# Fitting an antibody to a charged helix and its nonpolar flank

How does a binder grip a surface where charges and hydrocarbon sit side by side? Charged groups need polar partners to replace the water they give up, while nonpolar groups need a close-fitting cover. This site on a heavy metal transporter from Methanocella posed both problems: a helix mixed aspartates, lysine and glutamine with valines, beside a strand isoleucine and an alanine-rich loop.

The target sequence was: MSAEQKKVVMVIEGMHCGHCAETIRDGLKKVPGVVDAEVIYTTGKSRVTYDAGAAQVDDLVKAIQDMGYKVKEIRQ

The starting antibody Fv was: VH: QVKLQQSGAEFVKAGASVKLSCKTSGYTSGYLNIHWVKQSPGQGLEWIGEIGMYFGETNYNQKFKGKATLTVDKSSSTAYMHLNSLTSEDSAVYYCTSRQFGLWSWGQGTTVTVSS VL: DIELTQSPLSLPVSLGDQASISCTSSQSLVLSDGNSYLHWYLQKPGQSPKLLIYTVSNRASGVPDRFSGSGSGTDFTLKISRVEAADLGIYFCSQFLRNTMTFGGGTKLEIK

Here is the predicted structure of the unmutated complex.
């Protein structure tokens, strides 16, 4: 199998505005191995596509925490 | 950074089983994958497999299917490797290792010595 | 599976020598970001492997600048500009791109 891309959905607490969603999306895209990130303010969800050879879910959760937000729930 | 603390040395008879542990601590979200690596004298490093700490998903090297079983206890942040039907070929140092932001940390290793 | 081939297997040196170790991958290690994901470890006697260089050329914390990594795609080199006693041990290259982790066979850096 070529370098496997995976998707994860994270429910994020603490998003109080649309600017928060853009900040989180941009921060996630800076994590090495992230291919795409979508963050939806109204649901608090993020969808991240990443190269599993370069990144893992722990990296994504820690990036969100380092930006000052909390991950409530993860689906993989 | 994450720290990995492995259980102590094992001296066991051929045919027996052993369960090795790898406790994670430090700066982690709890969603790490823990990898296991075997180092036999003179044979380099062989990847055994990996397990996700949160969901318990496993991915094994085909060579070790049937020999190794990986499990986790999420509440204690501890990964386990069970080795069955031990032979002298299983005598080795076993490492756990985990990645954070591309940086790999290794446990100190657990030596397993199998006597016939 | 991606096979990694190291050479030489044994590299005898005098202290102060320059040393060069090769790692060749059976498949490209380049991901969508253009980086090659090959890593180097040093294992000193009686110790676990310690990350030395990650993603071809990045030194891990505390690794002196006399260590350098280079290469891309399938061919990679680790160089030590001036070998010290602390550098003796076994060097491994490693990758984890295609759902399996593999290691090079190791290069023992030792005194002549």
């Amino acid at each position: 199998m070529s370098a496997e891309q995976k998707k994860v959905v994270m429910v994020i607490e603490g998003m109080h505005c649309g600017h928060c969603a853009e900040t989180i999306r941009d921060g996630l895209k800076k994590v090495p191995g992230v291919v795409d990130a979508e963050v939806i303010y109204t649901t608090g969800k993020s969808r991240v596509t990443y190269d599993a050879g370069a990144a893992q879910v722990d990296d994504l959760v820690k990036a969100i925490q380092d930006m000052g937000y909390k991950v409530k729930e993860i689906r993989q | 950074q994450v720290k990995l603390q492995q259980s102590g040395a094992e001296f066991v008879k051929a045919g027996a089983s052993v369960k090795l542990s790898c406790k994670t601590s430090g700066y982690t979200s709890g969603y790490l994958n823990i990898h296991w690596v075997k180092q036999s004298p003179g044979q380099g490093l062989e990847w055994i497999g990996e397990i996700g700490m949160y969901f318990g998903e496993t991915n094994y090297n085909q060579k070790f299917k049937g020999k190794a079983t990986l499990t986790v206890d999420k509440s204690s942040s501890t990964a386990y490797m069970h080795l069955n039907s031990l032979t002298s070929e299983d005598s080795a140092v076993y490492y756990c290792t985990s990645r954070q932001f591309g940086l790999w940390s290794w446990g100190q290793g657990t030596t397993v010595t199998v006597s016939s | 599976d991606i096979e990694l081939t190291q050479s030489p297997l044994s590299l005898p040196v005098s202290l102060g020598d320059q040393a060069s170790i090769s790692c060749t991958s059976s498949q490209s290690l380049v991901l969508s970001d253009g980086n090659s994901y090959l890593h180097w470890y040093l294992q000193k006697p009686g110790q676990s492997p310690k990350l030395l260089i990650y993603t071809v050329s990045n030194r891990a914390s505390g690794v002196p600048d006399r260590f350098s990594g280079s290469g891309s795609g399938t061919d990679f080199t680790l160089k030590i500009s001036r070998v010290e006693a602390a550098d003796l041990g076994i060097y491994f290259c490693s990758q984890f791109l295609r759902n399996t982790m593999t290691f090079g066979g190791g290069t023992k850096l030792e005194i002549k």

All structures and changes in binding described here came from computation, not measurement. Numbering runs sequentially along each chain, without an antibody scheme. Binder residues are marked heavy-chain or light-chain, and each round edited the best design so far, the parent.

## Round 1

We began with heavy-chain Y31->L/light-chain F96->R. The tyrosine lay against target V57, D58, V61 and I74, while the phenylalanine grazed target A52 and G53. With these edits introduced, predicted affinity fell sharply. No reliable pose emerged. A smaller cover for the nonpolar patch, a new charge by the loop, or both may have been responsible.

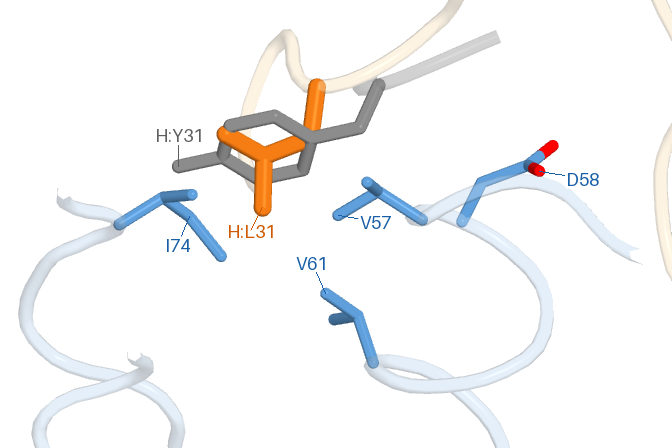
Heavy-chain Y31->L, old side chain gray and new orange, with target V57, D58, V61 and I74 in blue. Only one of the repeated predictions is pictured each time, with dashes for its possible hydrogen bonds; the text follows the consensus of the predictions, so the two can differ.

## Round 2

Next came heavy-chain S29->D/Y31->F. The serine hydrogen-bonded to target D58 and touched V61, beside the patch under the tyrosine. With this pair in place, the target was predicted to be engaged far worse than by the parent. The binder could not be placed with confidence. Aspartate may have repelled target D58, though the missing tyrosine hydroxyl could also have mattered.

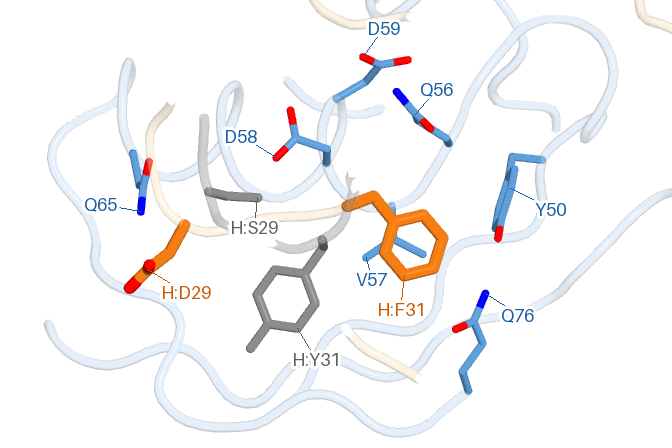
Heavy-chain S29->D/Y31->F, overlaid on the parent's pose, near target Q56, V57, D58 and D59.

## Round 3

Consider heavy-chain S29->R/R99->S. The serine bonded to target D58, and the arginine to target Q56 and the backbone of A52, G53 and A55. Relative to the parent, computed affinity was greatly lowered. The geometry was uncertain, but serine was probably too short to replace arginine along that loop, and the incoming arginine may have crowded the helix.

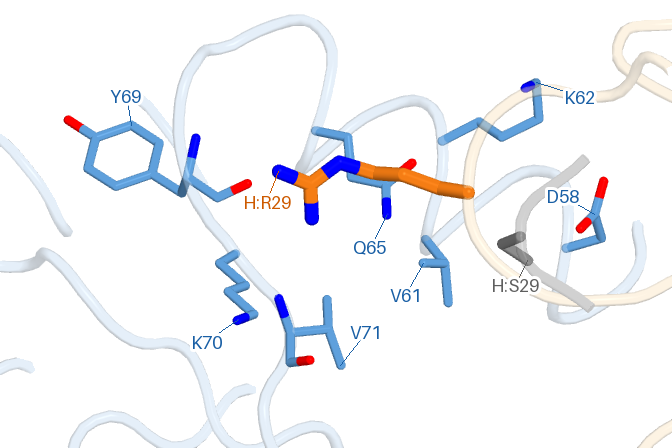
Heavy-chain S29->R, overlaid on the parent's pose, near target D58, V61, K62 and Q65.

## Round 4

Light-chain D33->N/F96->Y changed an aspartate with no lasting contact and the ring that skimmed target A52 and G53. This variant, set against the parent, was a stronger predicted binder, and both edits were carried forward.

The tyrosine rested on target G53, and the asparagine brushed target G33 and D51. Heavy-chain T28 gained helix contacts, while heavy-chain Y31 lost some. Closer packing or removal of a negative charge near target D51 could have explained the gain.

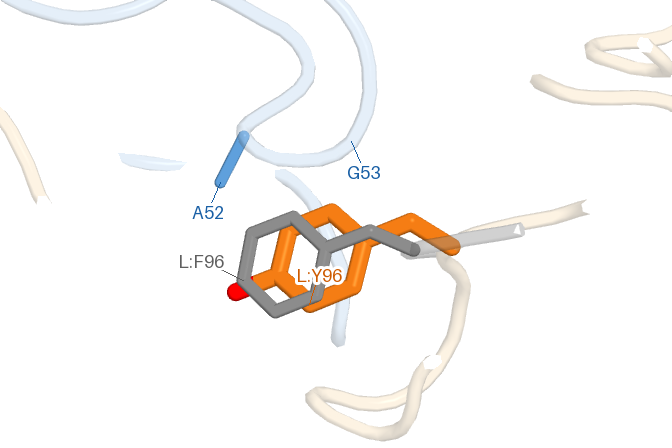
Light-chain F96->Y beside target A52 and G53.

## Round 5

Heavy-chain F101->W enlarged a ring that sat against target V31, D59 and K62, at a residue whose backbone bonded to D59. The binder bearing this edit was predicted to engage the target much less tightly than the parent did. No dependable arrangement was found, suggesting that the space could not take an indole.

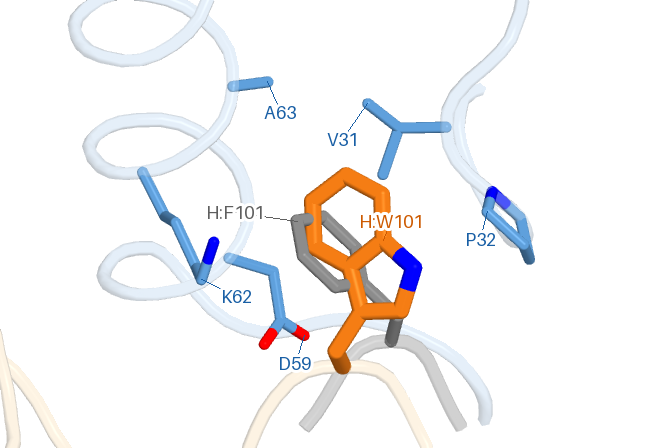
Heavy-chain F101->W among target V31, P32, D59, K62 and A63.

## Round 6

In heavy-chain S29->H/light-chain Y96->H, histidines replaced the serine that bonded to target D58 and the tyrosine on target G53. These edits, applied to the parent, yielded a far looser binder in the prediction. Its contacts could not be assigned. Imidazole may have been a poor substitute for the compact hydroxyl, the broader ring, or both.

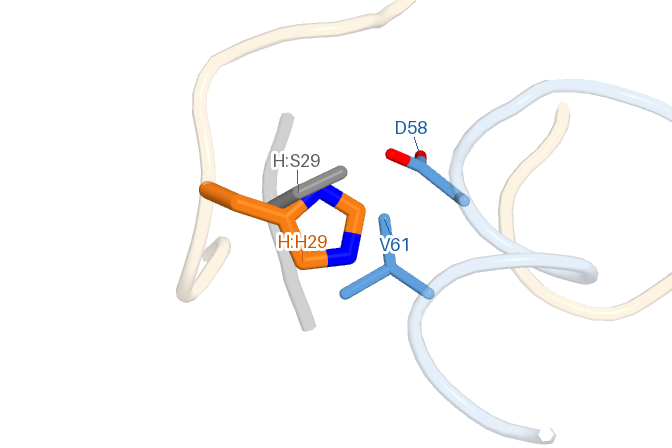
Heavy-chain S29->H beside target D58 and V61.

## Round 7

Heavy-chain S29->W changed that serine alone, which held target D58 through backbone and side chain and touched V61. With tryptophan introduced, modelled affinity dropped steeply, and no trustworthy pose remained. Every replacement tried here was larger than serine, so limited room against the helix was a plausible common cause.

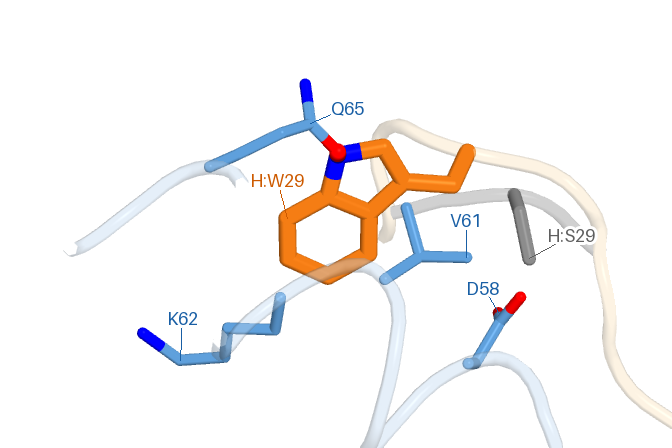
Heavy-chain S29->W with target D58, V61, K62 and Q65.

## Round 8

Heavy-chain T28->N altered the neighbour, which lay on target V61 and K62 and bonded through its backbone to D58. With asparagine in place, the target was predicted to be engaged better than by the parent, and the edit was kept.

The pose shifted. Heavy-chain N28 and Y27 hydrogen-bonded to target Q65, and heavy-chain Y31 again covered target D58 and V61. Amides both donate and accept hydrogen bonds, making asparagine a natural partner for glutamine. These gains apparently outweighed heavy-chain S29 letting go of the helix.

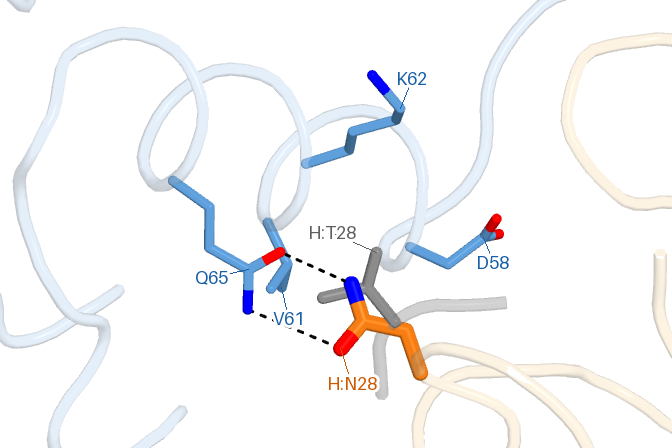
Heavy-chain T28->N with target D58, V61, K62 and Q65.

## Round 9

Consider heavy-chain Y27->D/R99->L. The tyrosine bonded to target Q65, while the arginine held target Q56 and now formed a salt bridge with D59. Relative to the parent, expected affinity was much lower. No clear pose resulted. Leucine could not keep the salt bridge, and both edits made the binder more negative, which probably suited the helix aspartates poorly.

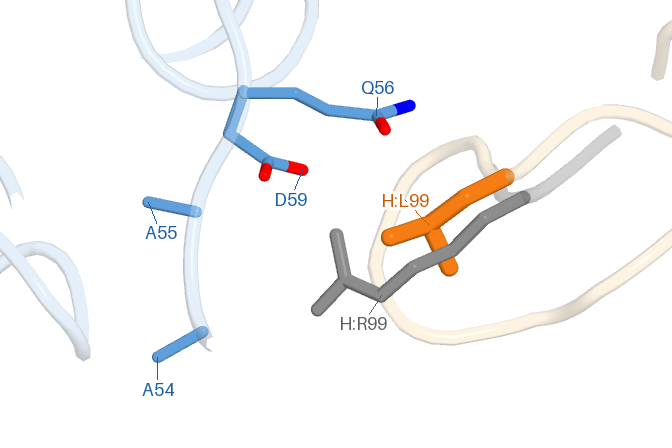
Heavy-chain R99->L, overlaid on the parent's pose, near target A54, A55, Q56 and D59.

## Round 10

Heavy-chain N28->H/light-chain N99->L replaced asparagines that respectively bonded to target Q65 and leaned on target E4. This variant, set against the parent, was a far weaker predicted binder. Its placement was unresolved, though either polar partner may have preferred a small amide.

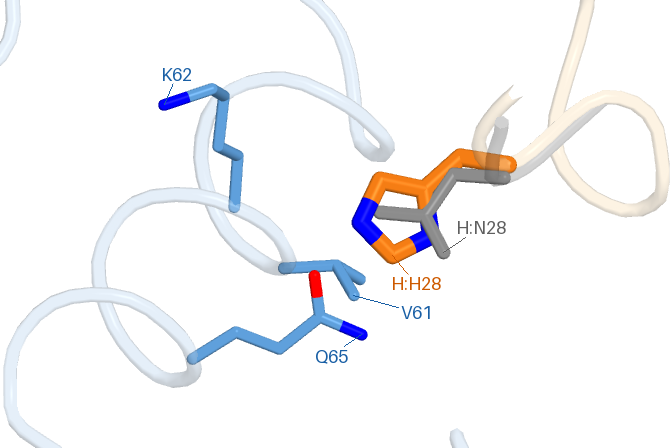
Heavy-chain N28->H, overlaid on the parent's pose, near target V61, K62 and Q65.

## Round 11

Heavy-chain N28->S/Y31->L shortened the partner of target Q65 and the cover over target V57, D58, V61 and I74. The binder bearing both was predicted to engage the target less tightly than the parent did.

In a shifted pose, serine still bonded to target Q65, and heavy-chain S29 regained the helix. Leucine made a backbone bond to target D58 but packed only against V57 and I74. Heavy-chain Y27 lost target Q65, and heavy-chain Y54 lost target I74. The new bonds seemingly did not repay the lost tyrosine contacts.

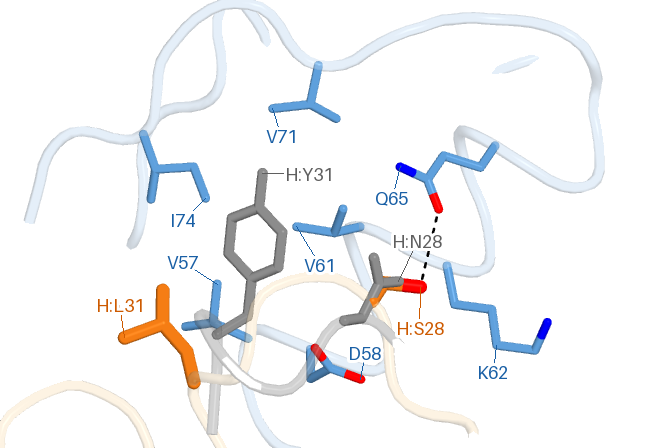
Heavy-chain N28->S/Y31->L with target V57, D58, V61, Q65 and I74.

## Round 12

Heavy-chain F101->Q exchanged a ring, by now resting only on target K62, for an amide. This edit, applied to the parent, yielded a tighter predicted binder and was retained.

Glutamine kept that packing and added hydrogen bonds to target D58 and D59, while light-chain Q27 reached target M1. A slim polar side chain probably matched this charged stretch better than phenylalanine or the bulkier tryptophan.

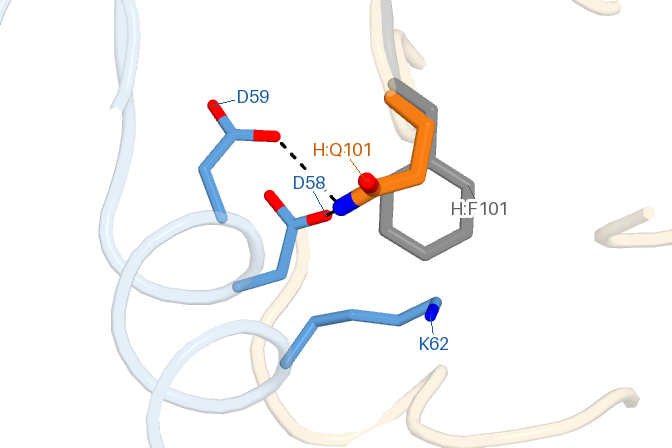
Heavy-chain F101->Q with target D58, D59 and K62.

## Round 13

Heavy-chain E57->T/light-chain Y96->P changed residues with only glancing contacts, the first to target Q76 and the second to target A52 and G53. With these edits introduced, computed affinity fell a long way.

Threonine bonded to target Q76, and proline skimmed target G53. Losses elsewhere included bonds from heavy-chain R99 to target A52 and heavy-chain Q101 to target D58. Proline may have distorted its loop, but the contacts alone hardly explained so large a fall.

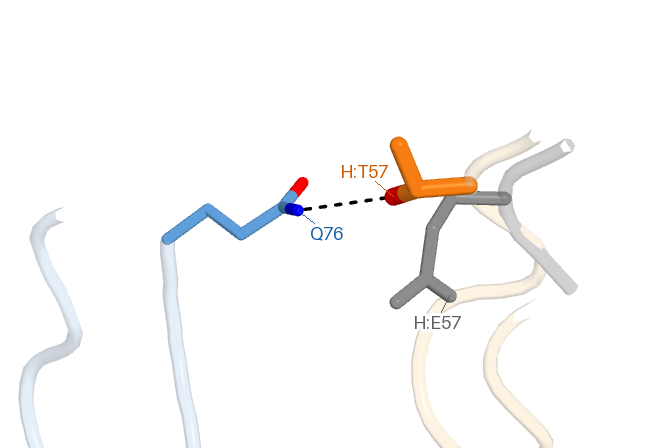
Heavy-chain E57->T beside target Q76.

## Round 14

Heavy-chain Y54->F/light-chain N99->R came next. The tyrosine lay on target I74 and bonded to its backbone, and the asparagine bonded to target E4. With both edits in place, the target was predicted to be engaged worse than by the parent.

Both replacements kept the packing but lost the hydrogen bonding. Arginine also touched target A52 and came close to the positive target K6. The missing bonds, charge repulsion or both were the likely cost.

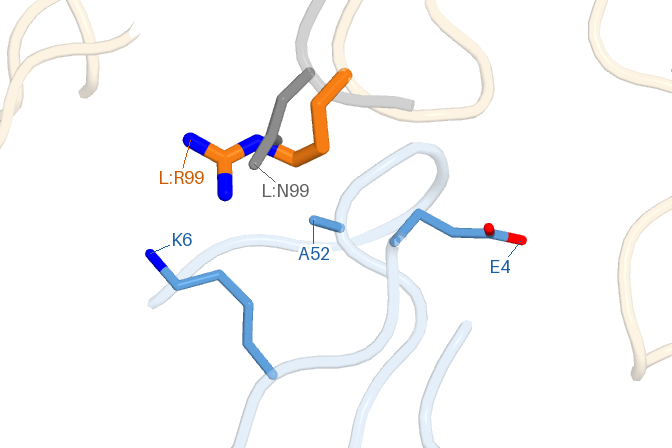
Light-chain N99->R with target E4, K6 and A52.

## Round 15

Consider heavy-chain Y27->F/F55->Y, which took a hydroxyl from the ring bonded to target Q65 and added one to the ring on target I74, R75 and Q76. Relative to the parent, predicted affinity was greatly lowered.

The new tyrosine bonded to the backbone of target I74, but the new phenylalanine scarcely reached target K62 and Q65. Bonds to target A52 and D58 disappeared as in round 13. Losing the grip on target Q65 was a plausible cause, although neither edit was tested alone.

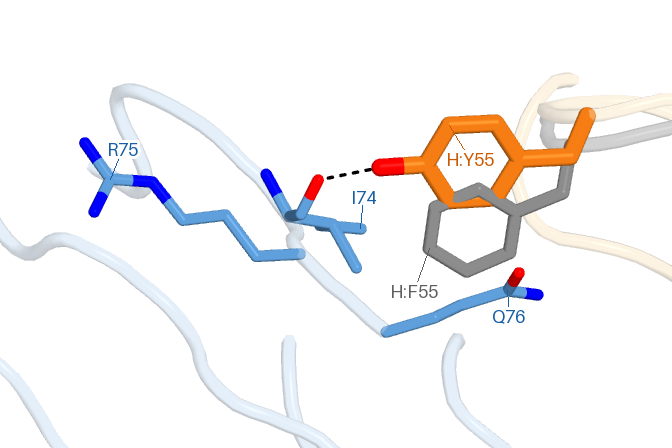
Heavy-chain F55->Y with target I74, R75 and Q76.

## Round 16

Heavy-chain Y54->Q/light-chain R98->L replaced the tyrosine on target I74 and the arginine against target M1. This variant, set against the parent, was modelled as a much weaker binder. It had no convincing pose. Glutamine perhaps could not combine packing and hydrogen bonding as tyrosine had, and leucine lacked arginine's reach.

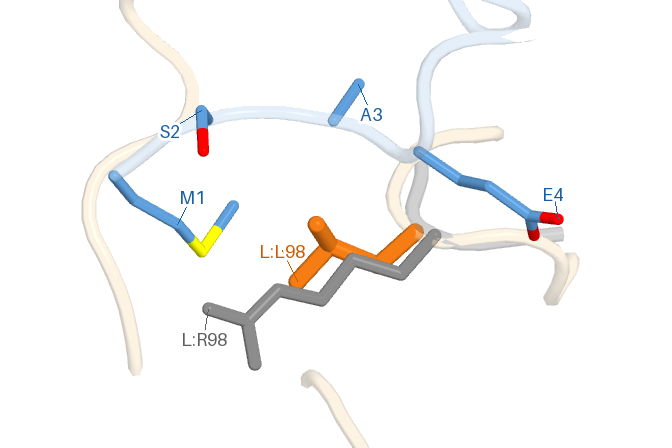
Light-chain R98->L, overlaid on the parent's pose, near target M1, S2, A3 and E4.

## Round 17

Heavy-chain G52->Q/light-chain N33->P changed a glycine with no persistent contact and an asparagine that grazed target P32, G33 and A54. The binder bearing them was predicted to engage the target more tightly than the parent did, and both were kept.

Glutamine just reached target V57, and proline made no stable contact. Heavy-chain F55 gained packing on target V8 and heavy-chain E57 bonded to target Q76, while heavy-chain Q101 lost its bond to target D58. The benefit may have been indirect, through loop shape.

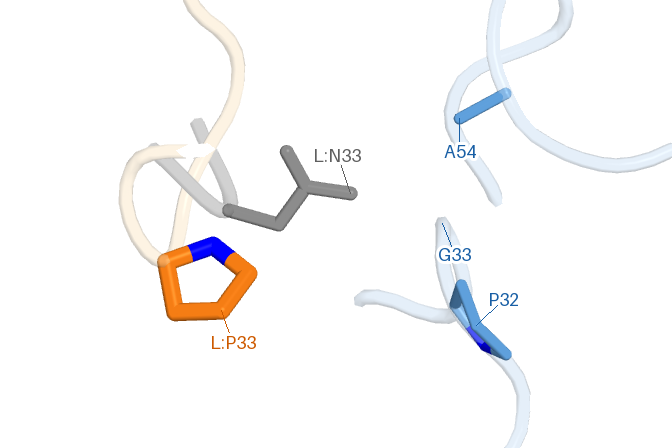
Light-chain N33->P with target P32, G33 and A54.

## The resulting design and its lessons

The best design came from round 17 and was predicted to bind far better than the start. It carried heavy-chain T28->N/G52->Q/F101->Q and light-chain D33->P/F96->Y.

Its sequence was: VH: QVKLQQSGAEFVKAGASVKLSCKTSGYNSGYLNIHWVKQSPGQGLEWIGEIQMYFGETNYNQKFKGKATLTVDKSSSTAYMHLNSLTSEDSAVYYCTSRQQGLWSWGQGTTVTVSS VL: DIELTQSPLSLPVSLGDQASISCTSSQSLVLSPGNSYLHWYLQKPGQSPKLLIYTVSNRASGVPDRFSGSGSGTDFTLKISRVEAADLGIYFCSQYLRNTMTFGGGTKLEIK

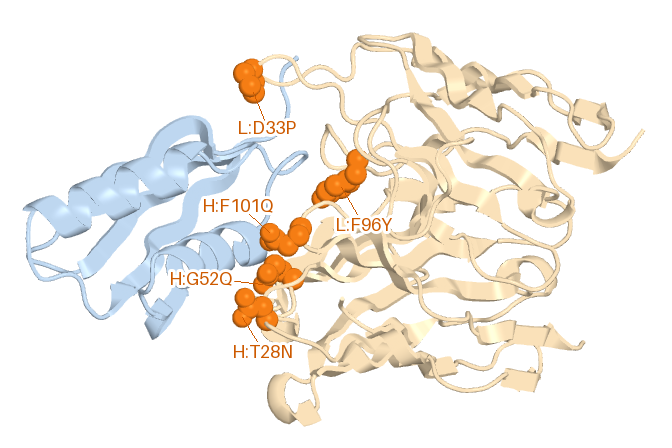
The whole final complex, target pale blue and binder pale orange, with side chains that differ from the start as orange spheres.

So what did this target want? Over its nonpolar flank, the predictions favored aromatic rings: heavy-chain Y31 on target V57, V61 and I74, heavy-chain Y54 on target I74 and its backbone, and heavy-chain F55 along the strands. At the helix's polar groups they favored neutral hydrogen-bonding side chains, with heavy-chain Y27 and N28 at target Q65 and heavy-chain Q101 at target D59.

Along the loops they favored the long, polar heavy-chain R99 at target G53 and Q56, and the small amide of light-chain N99 at target E4. Light-chain L31 and Y37 covered target A54, and light-chain R98 held target M1.

The clearest thing to avoid was tryptophan's bulk at heavy-chain positions 29 and 101. Paired edits also argued, less directly, against placing like charges together, stripping hydroxyls from bonded tyrosines, and giving up the aromatic ring at light-chain position 96. Overall, the predictions favored adding polar partners while keeping the aromatic cover of the nonpolar flank.